Engineer: A lone cysteine, with histidines close by in the sequence, sits in a loop of the binding site on our target, N-acyl-L-amino acid amidohydrolase.

The target sequence is MNQEKARLAGEIKARVNELESQLVAIRRDIHAHPELGFDTLRTASLVTDYLQALGLNPRTGVGRSGVVVDIDGAEPGKTLLLRADMDALPIHEQTGLPFASRYPGKMHACGHDIHTATMLGVATILPHYRQQLKRPGPADIPARGRDARKWR

The starting 64-residue minibinder is QREFRRAVAEVAEAMNALIGAGEPPSSEGSLEIYLLDEDGRVLAAKAFSADRPYTDEEIERLLN

Computed backbone of the complex, before any changes:
């Protein structure tokens, strides 16, 4: 095992551990208030507010219920793009969890609540050099946000 | 590309923390991360589901 990579992995784990309770709280809030299809306004507002507080410019309403955010990388001319879906499913939750859905017939059964919370945590941790890269608008990224593998 | 691999490892660790806190996993859908060039071309991509935790060895491999 490379000692440099093991040390970096330890640093990443430590940074994530510092955020764990916050990520859990965000995930559970989204889980308790599931939204279907195009009606993800509560989740989109939460996501937008969080990312904007970090100085980022998220785009919601991409495709069906996707959120996309660009994070300028350390390398000139390169951008990291994060994408997650925010929608839940028309399923009645019967888990009995303390943060179970408060909305009969709506549940995050696909893990999109976990994906969304993870994206916010990663955006918090990643270094960014937005002023260095002053990239033109993201006209060529998958602005529709459905499937980047399909687009490139 | 070092920044991309670090970001991928951060996603894996963040998902591990949620799963380890007892959050139910799922195998549908994905969180996606892309590295784009200045023309918007995808140089690298990774998709993650929340179906199981990554092992320490798997995370170290993501860092290459």
């Amino acid at each position: 095992m490379n000692q440099e990579k093991a040390r970096l992995a330890g640093e990443i784990k430590a940074r994530v551990n510092e955020l764990e309770s916050q990520l859990v709280a965000i995930r559970r809030d989204i889980h308790a208030h599931p939204e279907l299809g195009f009606d993800t306004l509560r989740t989109a507002s939460l996501v937008t507010d969080y990312l904007q507080a970090l100085g980022l410019n998220p785009r919601t309403g991409v495709g069906r219920s996707g959120v996309v955010v660009d994070i300028d990388g350390a390398e000139p001319g390169k951008t990291l793009l994060l994408r997650a879906d925010m929608d839940a499913l028309p399923i009645h939750e019967q888990t009995g969890l303390p943060f179970a859905s408060r909305y009969p017939g709506k549940m995050h059964a696909c893990g999109h609540d976990i994906h969304t919370a993870t994206m916010l945590g990663v955006a918090t941790i990643l270094p960014h050099y937005r002023q260095q890269l002053k990239r033109p608008g993201p006209a060529d990224i998958p602005a529709r946000g459905r499937d980047a593998r399909k687009w490139r | 590309q070092r920044e991309f691999r670090r970001a991928v490892a951060e996603v894996a660790e963040a998902m591990n923390a949620l799963i380890g806190a007892g959050e139910p996993p799922s195998s549908e859908g994905s969180l996606e991360i892309y590295l784009l060039d200045e023309d918007g071309r995808v140089l690298a991509a990774k998709a993650f589901s929340a179906d199981r935790p990554y092992t320490d060895e798997e995370i170290e491999r993501l860092l290459n």

Analyst: The binder lays its first helix against the target's helices and pairs a strand with a target strand. Every structure and outcome here is a model's prediction, untested by experiment.

Engineer: Take V11M/L63W. Binder V11, in the first helix, touches target T118 and V122, while L63, in the second, rests on target L8, A9 and I12. Which way does affinity move?

Analyst: Sharply downward in the prediction, so the start remains the parent sequence. M11 loses T118, while W63 adds target K5. Either larger side chain may fit poorly.

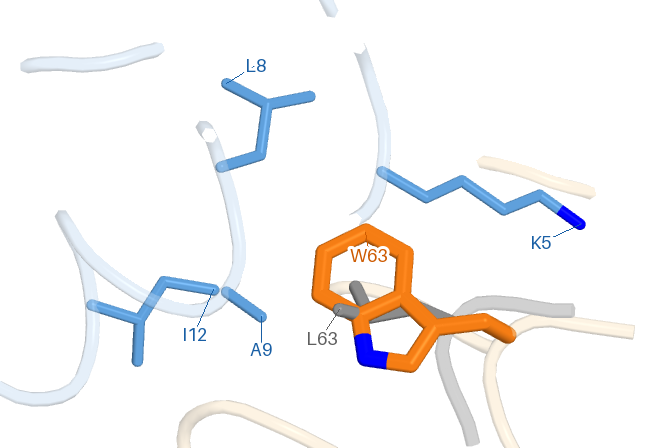
L63W beside target K5, L8, A9 and I12, with the old side chain gray, the new one orange and target residues blue. These views use one predicted model apiece and draw its polar contacts as dashes; the text follows the consensus of the predictions, so the two can differ.

Engineer: Is binding preserved with L63F alone, at that same patch?

Analyst: No, predicted binding is reduced. F63 also reaches target K5, but this helix surface seems to suit leucine better than an aromatic ring.

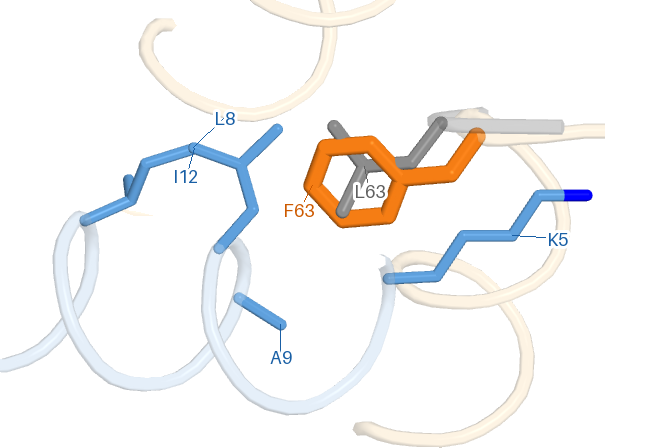
L63F beside target K5, L8, A9 and I12.

Engineer: I'd welcome your opinion on E3S/G20R. Both lie in the first helix, where E3 touches target A74 and G20 has no lasting contact. Up or down?

Analyst: Up, by prediction, and this mutant becomes the parent sequence. S3 hydrogen-bonds to the backbone of A74, and removing an acid near target E75 may ease repulsion. R20 makes no lasting contact but could steady the helix, so the credit is unresolved.

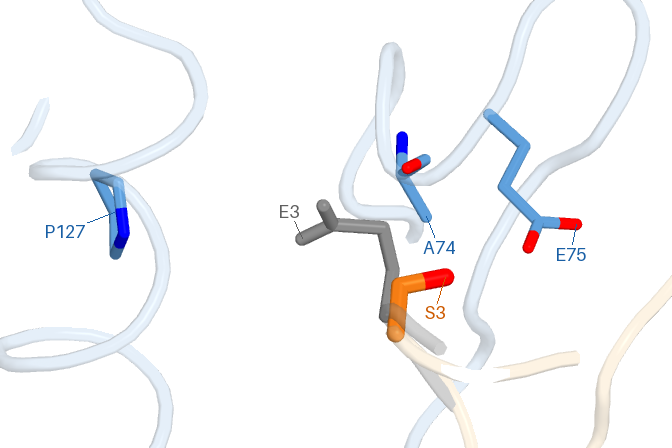
E3S near target A74, E75 and P127.

Engineer: Next is S3E/A14E. S3 holds that hydrogen bond, and A14, mid-helix, grazes target V16, L23 and T118. Where does affinity go?

Analyst: Downward, the model says. E3 loses the bond and sits near the like charge of E75. E14 hydrogen-bonds to the backbone of target V122, but brings charge into largely nonpolar surroundings. Either could be costly.

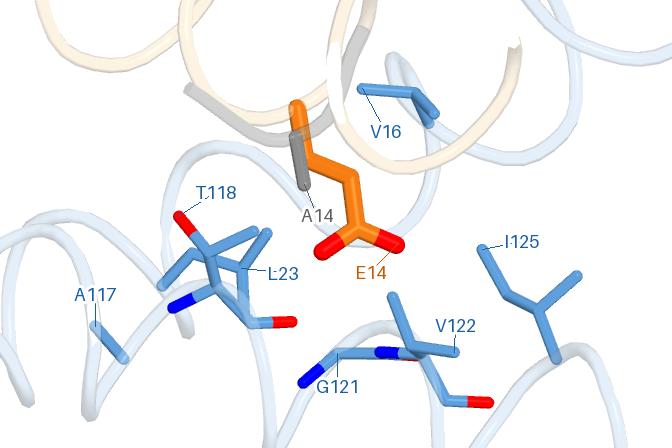
A14E among target V16, L23, T118, G121 and V122.

Engineer: Does binding survive L35D? That leucine, on the pairing strand, lies against target K78 and L80.

Analyst: It is predicted to weaken. D35 only brushes target T79 and L80, probably because a short, charged side chain cannot replace leucine's nonpolar packing.

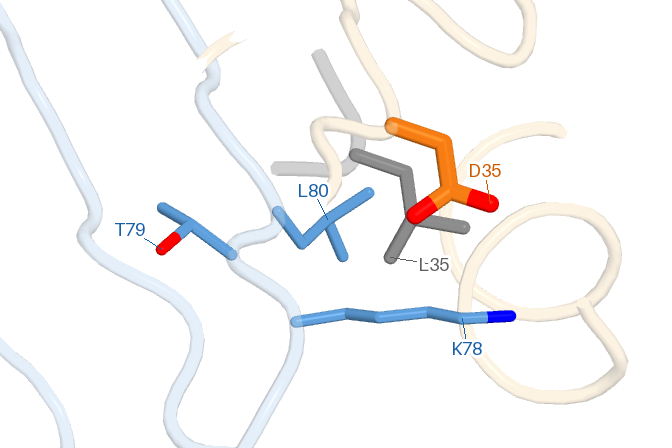
L35D beside target K78, T79 and L80.

Engineer: What is your view of E10I? In the first helix, E10 meets target I12, I125 and L126.

Analyst: Predicted affinity moves in neither direction, so the parent sequence stays. I10 adds target V122 and Y129, yet this apparently better hydrophobic match brings no clear gain.

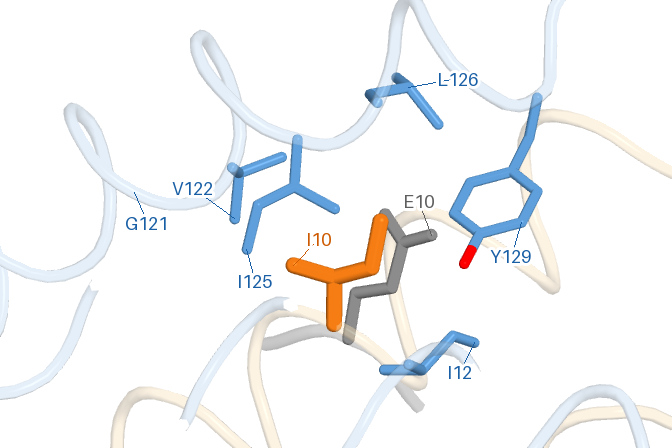
E10I among target I12, V122, I125, L126 and Y129.

Engineer: Which direction for A45S/K46E? Both are on the binder's second strand, without persistent target contacts.

Analyst: Computed affinity stays put. Neither new residue engages the target, which may explain why even a charge reversal is tolerated.

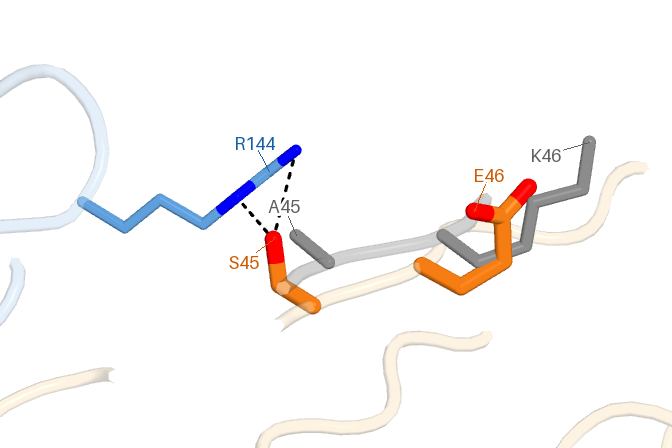
A45S/K46E, with target R144 drawn.

Engineer: Is binding preserved with E13A/S26N? Helical E13 lies against target I12, K13 and V16, and loop residue S26 skims target A109 and C110.

Analyst: No, it drops in the prediction. A13 retains only V16, while N26 still just skims the loop. Losing glutamate's reach and its charge near K13 is a plausible cause, though the replacements are not separated.

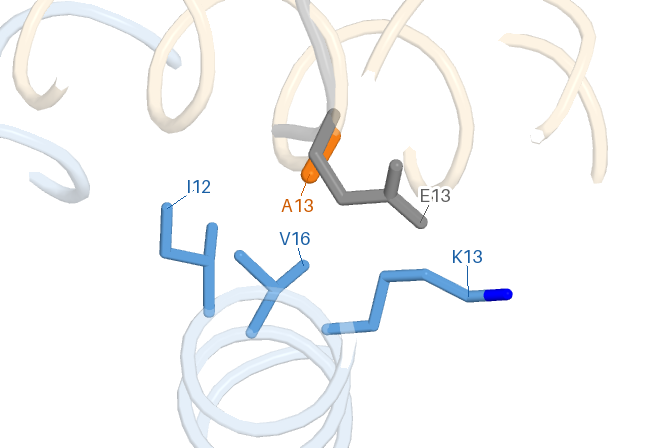
E13A beside target I12, K13 and V16.

Engineer: How would you judge R2P/A14E/L18F, all in the first helix? R2's backbone bonds to target E75, A14 grazes V16, L23 and T118, and L18 nestles among target L23, V24, I114, A117 and T118.

Analyst: Neither up nor down, as modelled, and nothing carries forward. P2 rests on E75, and E14 again bonds to the V122 backbone. F18 gains target R27 but loses A117 and T118. Gains and losses may cancel.

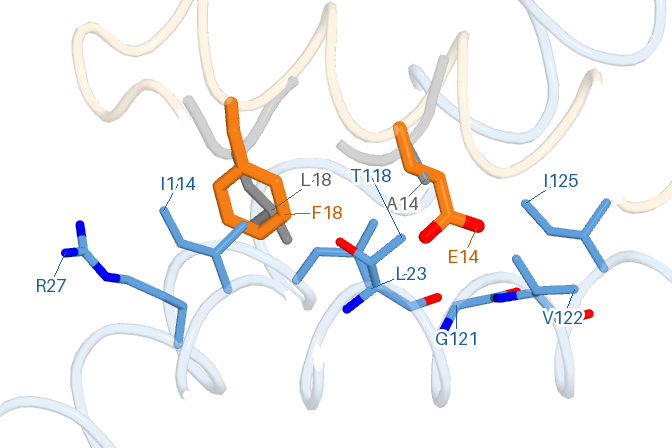
L18F and A14E near target L23, R27, I114, T118 and V122.

Engineer: And where does V8E/A14E/N64Q take affinity? Helical V8 has no stable contact, A14 has those same light ones, and terminal N64 brushes target K5.

Analyst: Steeply downward, by prediction. E8 stays clear of the target, Q64 rests on K5, and E14 presses against target V16, L23, G121 and V122. Burying its charge may hurt, although the previous mutant accommodated it, so context seems to matter.

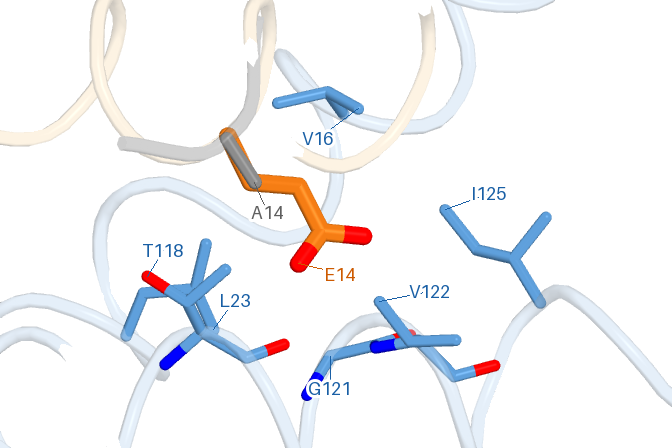
A14E surrounded by target V16, L23, G121 and V122.

Engineer: Is binding preserved with V8E/E10I/N64Q? V8 and N64 start as before, and E10 touches target I12, I125 and L126.

Analyst: Preserved and improved in the model, making this the parent sequence. I10 adds V122, while E8 and Q64 have no lasting contacts. E10I alone was neutral, so the gain seems to need one or both companions, for reasons the contacts don't reveal. The comparison also points to A14E as the previous mutant's liability.

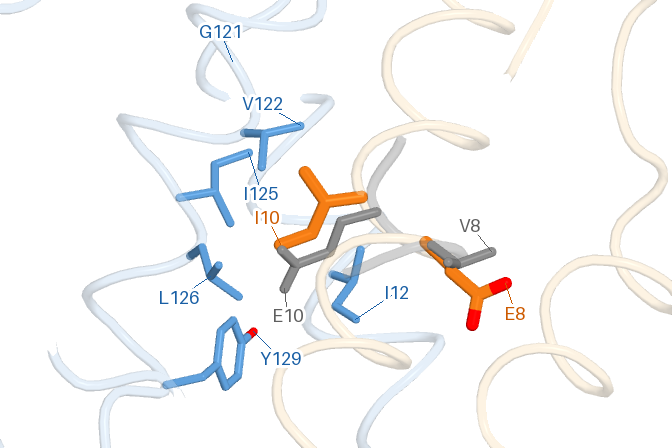
E10I and V8E, with target I12, V122, I125 and L126 drawn.

Engineer: I'd like your reading of A7L/E28Q/L35A. Helical A7 touches target L80 and L126, loop residue E28 grazes target C110, and strand residue L35 leans on target K78.

Analyst: Predicted affinity falls a long way. L7 trades L126 for target L82, Q28 still grazes C110, and A35 loses K78. Shortening position 35 echoes L35D, but crowding at position 7 could also contribute.

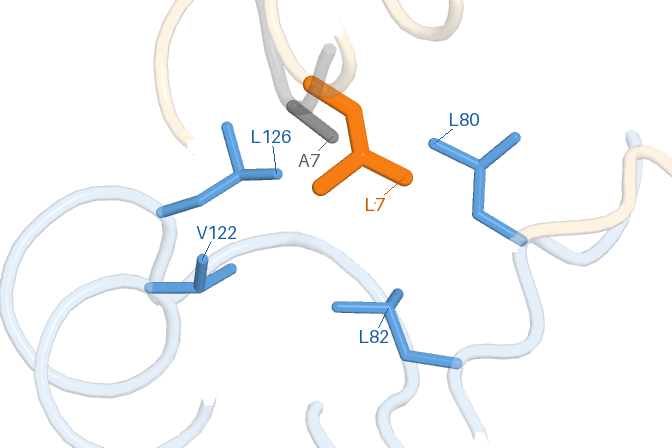
A7L among target L80, L82, V122 and L126.

Engineer: Which way with I10W/E13T/G22Q? I10 sits on target I12, V122, I125 and L126, E13 on I12, K13 and V16, and loop residue G22 lightly touches target R27 and F99.

Analyst: Far downward in the prediction, and the binder shifts position. W10 loses V122 and spreads to target R15, V16 and Y129. T13 keeps its neighbours, and Q22 only grazes R27. Tryptophan's bulk may displace the helix, though the other replacements could share the blame.

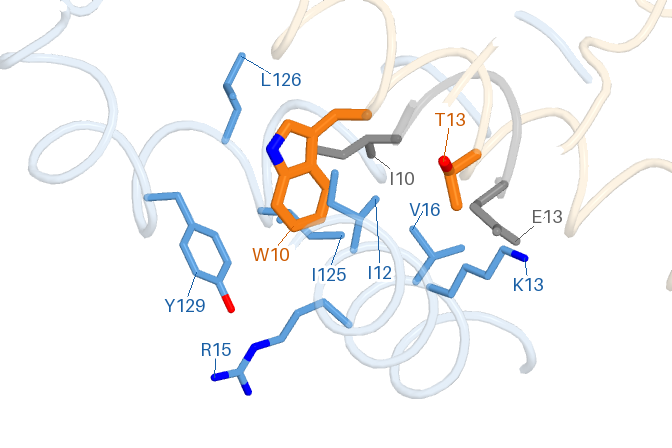
I10W and E13T near target I12, K13, R15, V16, I125 and Y129.

Engineer: Does binding hold with L62I? L62, in the second helix, has no regular target partner.

Analyst: Yes, predicted binding is essentially preserved. I62 has none either, so the change in branching probably matters little. The parent sequence stands.

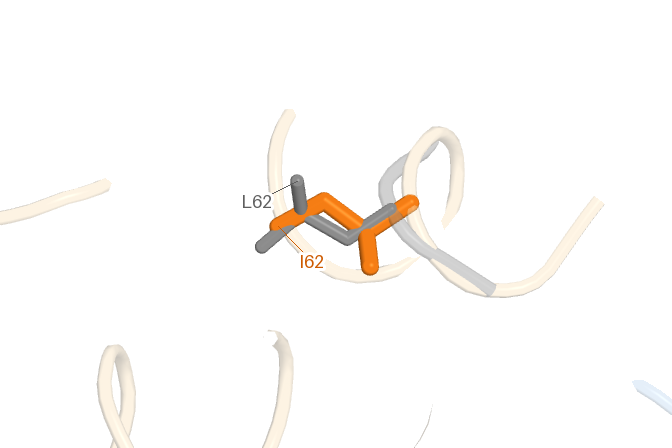
L62I, with no target residue close enough to draw.

Engineer: Would you expect D39H to push affinity up or down? D39 is in a binder loop, with no sustained target contact.

Analyst: Neither, the model suggests. H39 also stays off the interface, so the lost charge seems unimportant, and we keep D39.

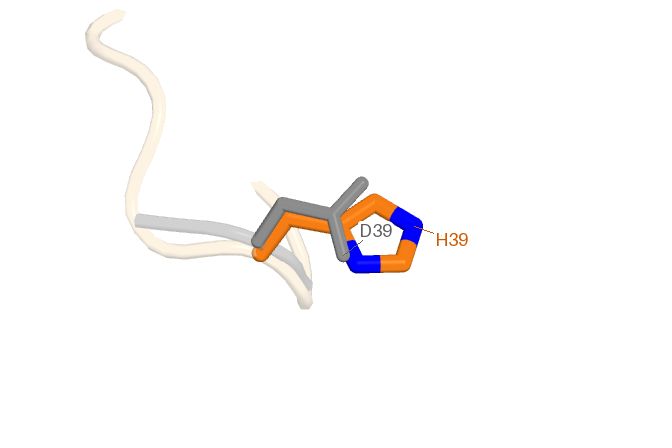
D39H, with no target residue near enough to show.

Engineer: What about E23Q, in the loop after the first helix? E23 makes only glancing contact with target R27 and L97.

Analyst: Affinity moves upward in the prediction, and this becomes the parent sequence. Q23 still only grazes R27, but binder G22 gains a backbone hydrogen bond to it. The neutral amide may let the loop settle better, which charge alone would not suggest beside an arginine.

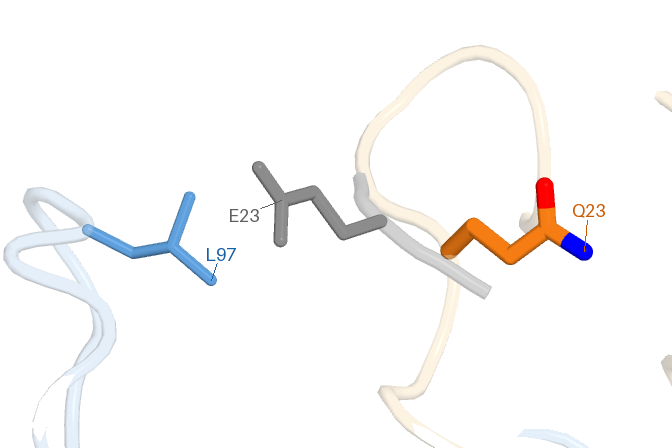
E23Q with target L97.

Engineer: Is binding preserved with R6Y/I10K/A14T? Along the first helix, R6 touches target L8 and Y129, I10 covers I12, V122, I125 and L126, and A14 skims V16, L23 and T118.

Analyst: Essentially yes, as computed, and the parent sequence is unchanged. Y6 keeps L8, K10 loses only V122, and T14 rests on T118. Lysine's nonpolar stem may stand in for isoleucine.

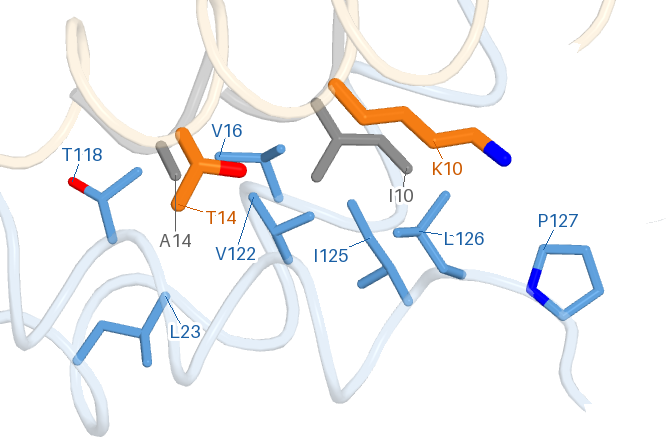
I10K and A14T near target V16, L23, T118, V122, I125 and L126.

Engineer: What is your opinion of Q1K/A17H/Y34V? Terminal Q1 bonds through its backbone to target E75, helical A17 touches target E20, and strand residue Y34 pairs with and rests on target L81.

Analyst: Down, in the prediction. K1 and V34 keep those contacts, and H17 adds hydrogen bonds to target N17 and E20. Binder P25 loses target M107 and A109, but the contacts don't identify a responsible replacement.

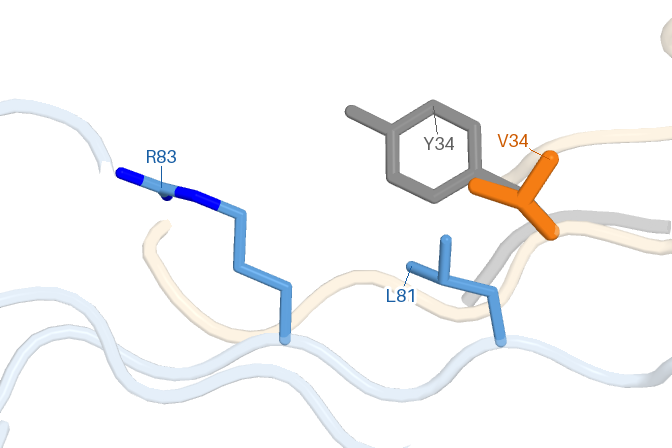
Y34V beside target L81 and R83.

Engineer: So which design comes out best?

Analyst: The one carrying E3S/V8E/E10I/G20R/E23Q/N64Q, predicted to bind far better than the start, with a confidently modelled interface.

Its sequence is QRSFRRAEAIVAEAMNALIRAGQPPSSEGSLEIYLLDEDGRVLAAKAFSADRPYTDEEIERLLQ

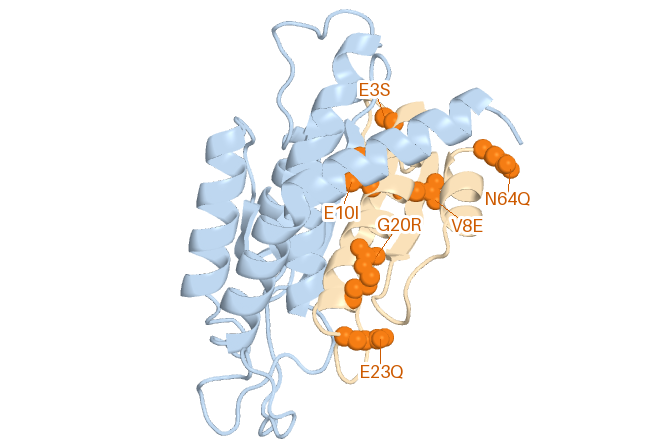
The final complex, with the target pale blue, the binder pale orange and side chains that differ from the start as orange spheres.

Engineer: What does this target want from a binder?

Analyst: The predictions favor a first helix with modest nonpolar side chains, binder A7, I10, V11 and L18, covering the target surface around L80, I12, V122, L126 and L23. Position 10 also tolerates glutamate or lysine. Binder residues 32, 34, 36 and 38 bond backbone to backbone with target R83, L81, T79 and G77, and leucine is preferred at 35 and 63. Around that core, the models favor serine at 3, glutamate at 13, a small residue at 14 and glutamine at 23.

They argue against aromatics at 63 and aspartate at 35. Less certainly, since these came in combinations, avoid acids at 3 and 14, tryptophan at 10, extra bulk at 7 and 11, and alanine at 13 or 35.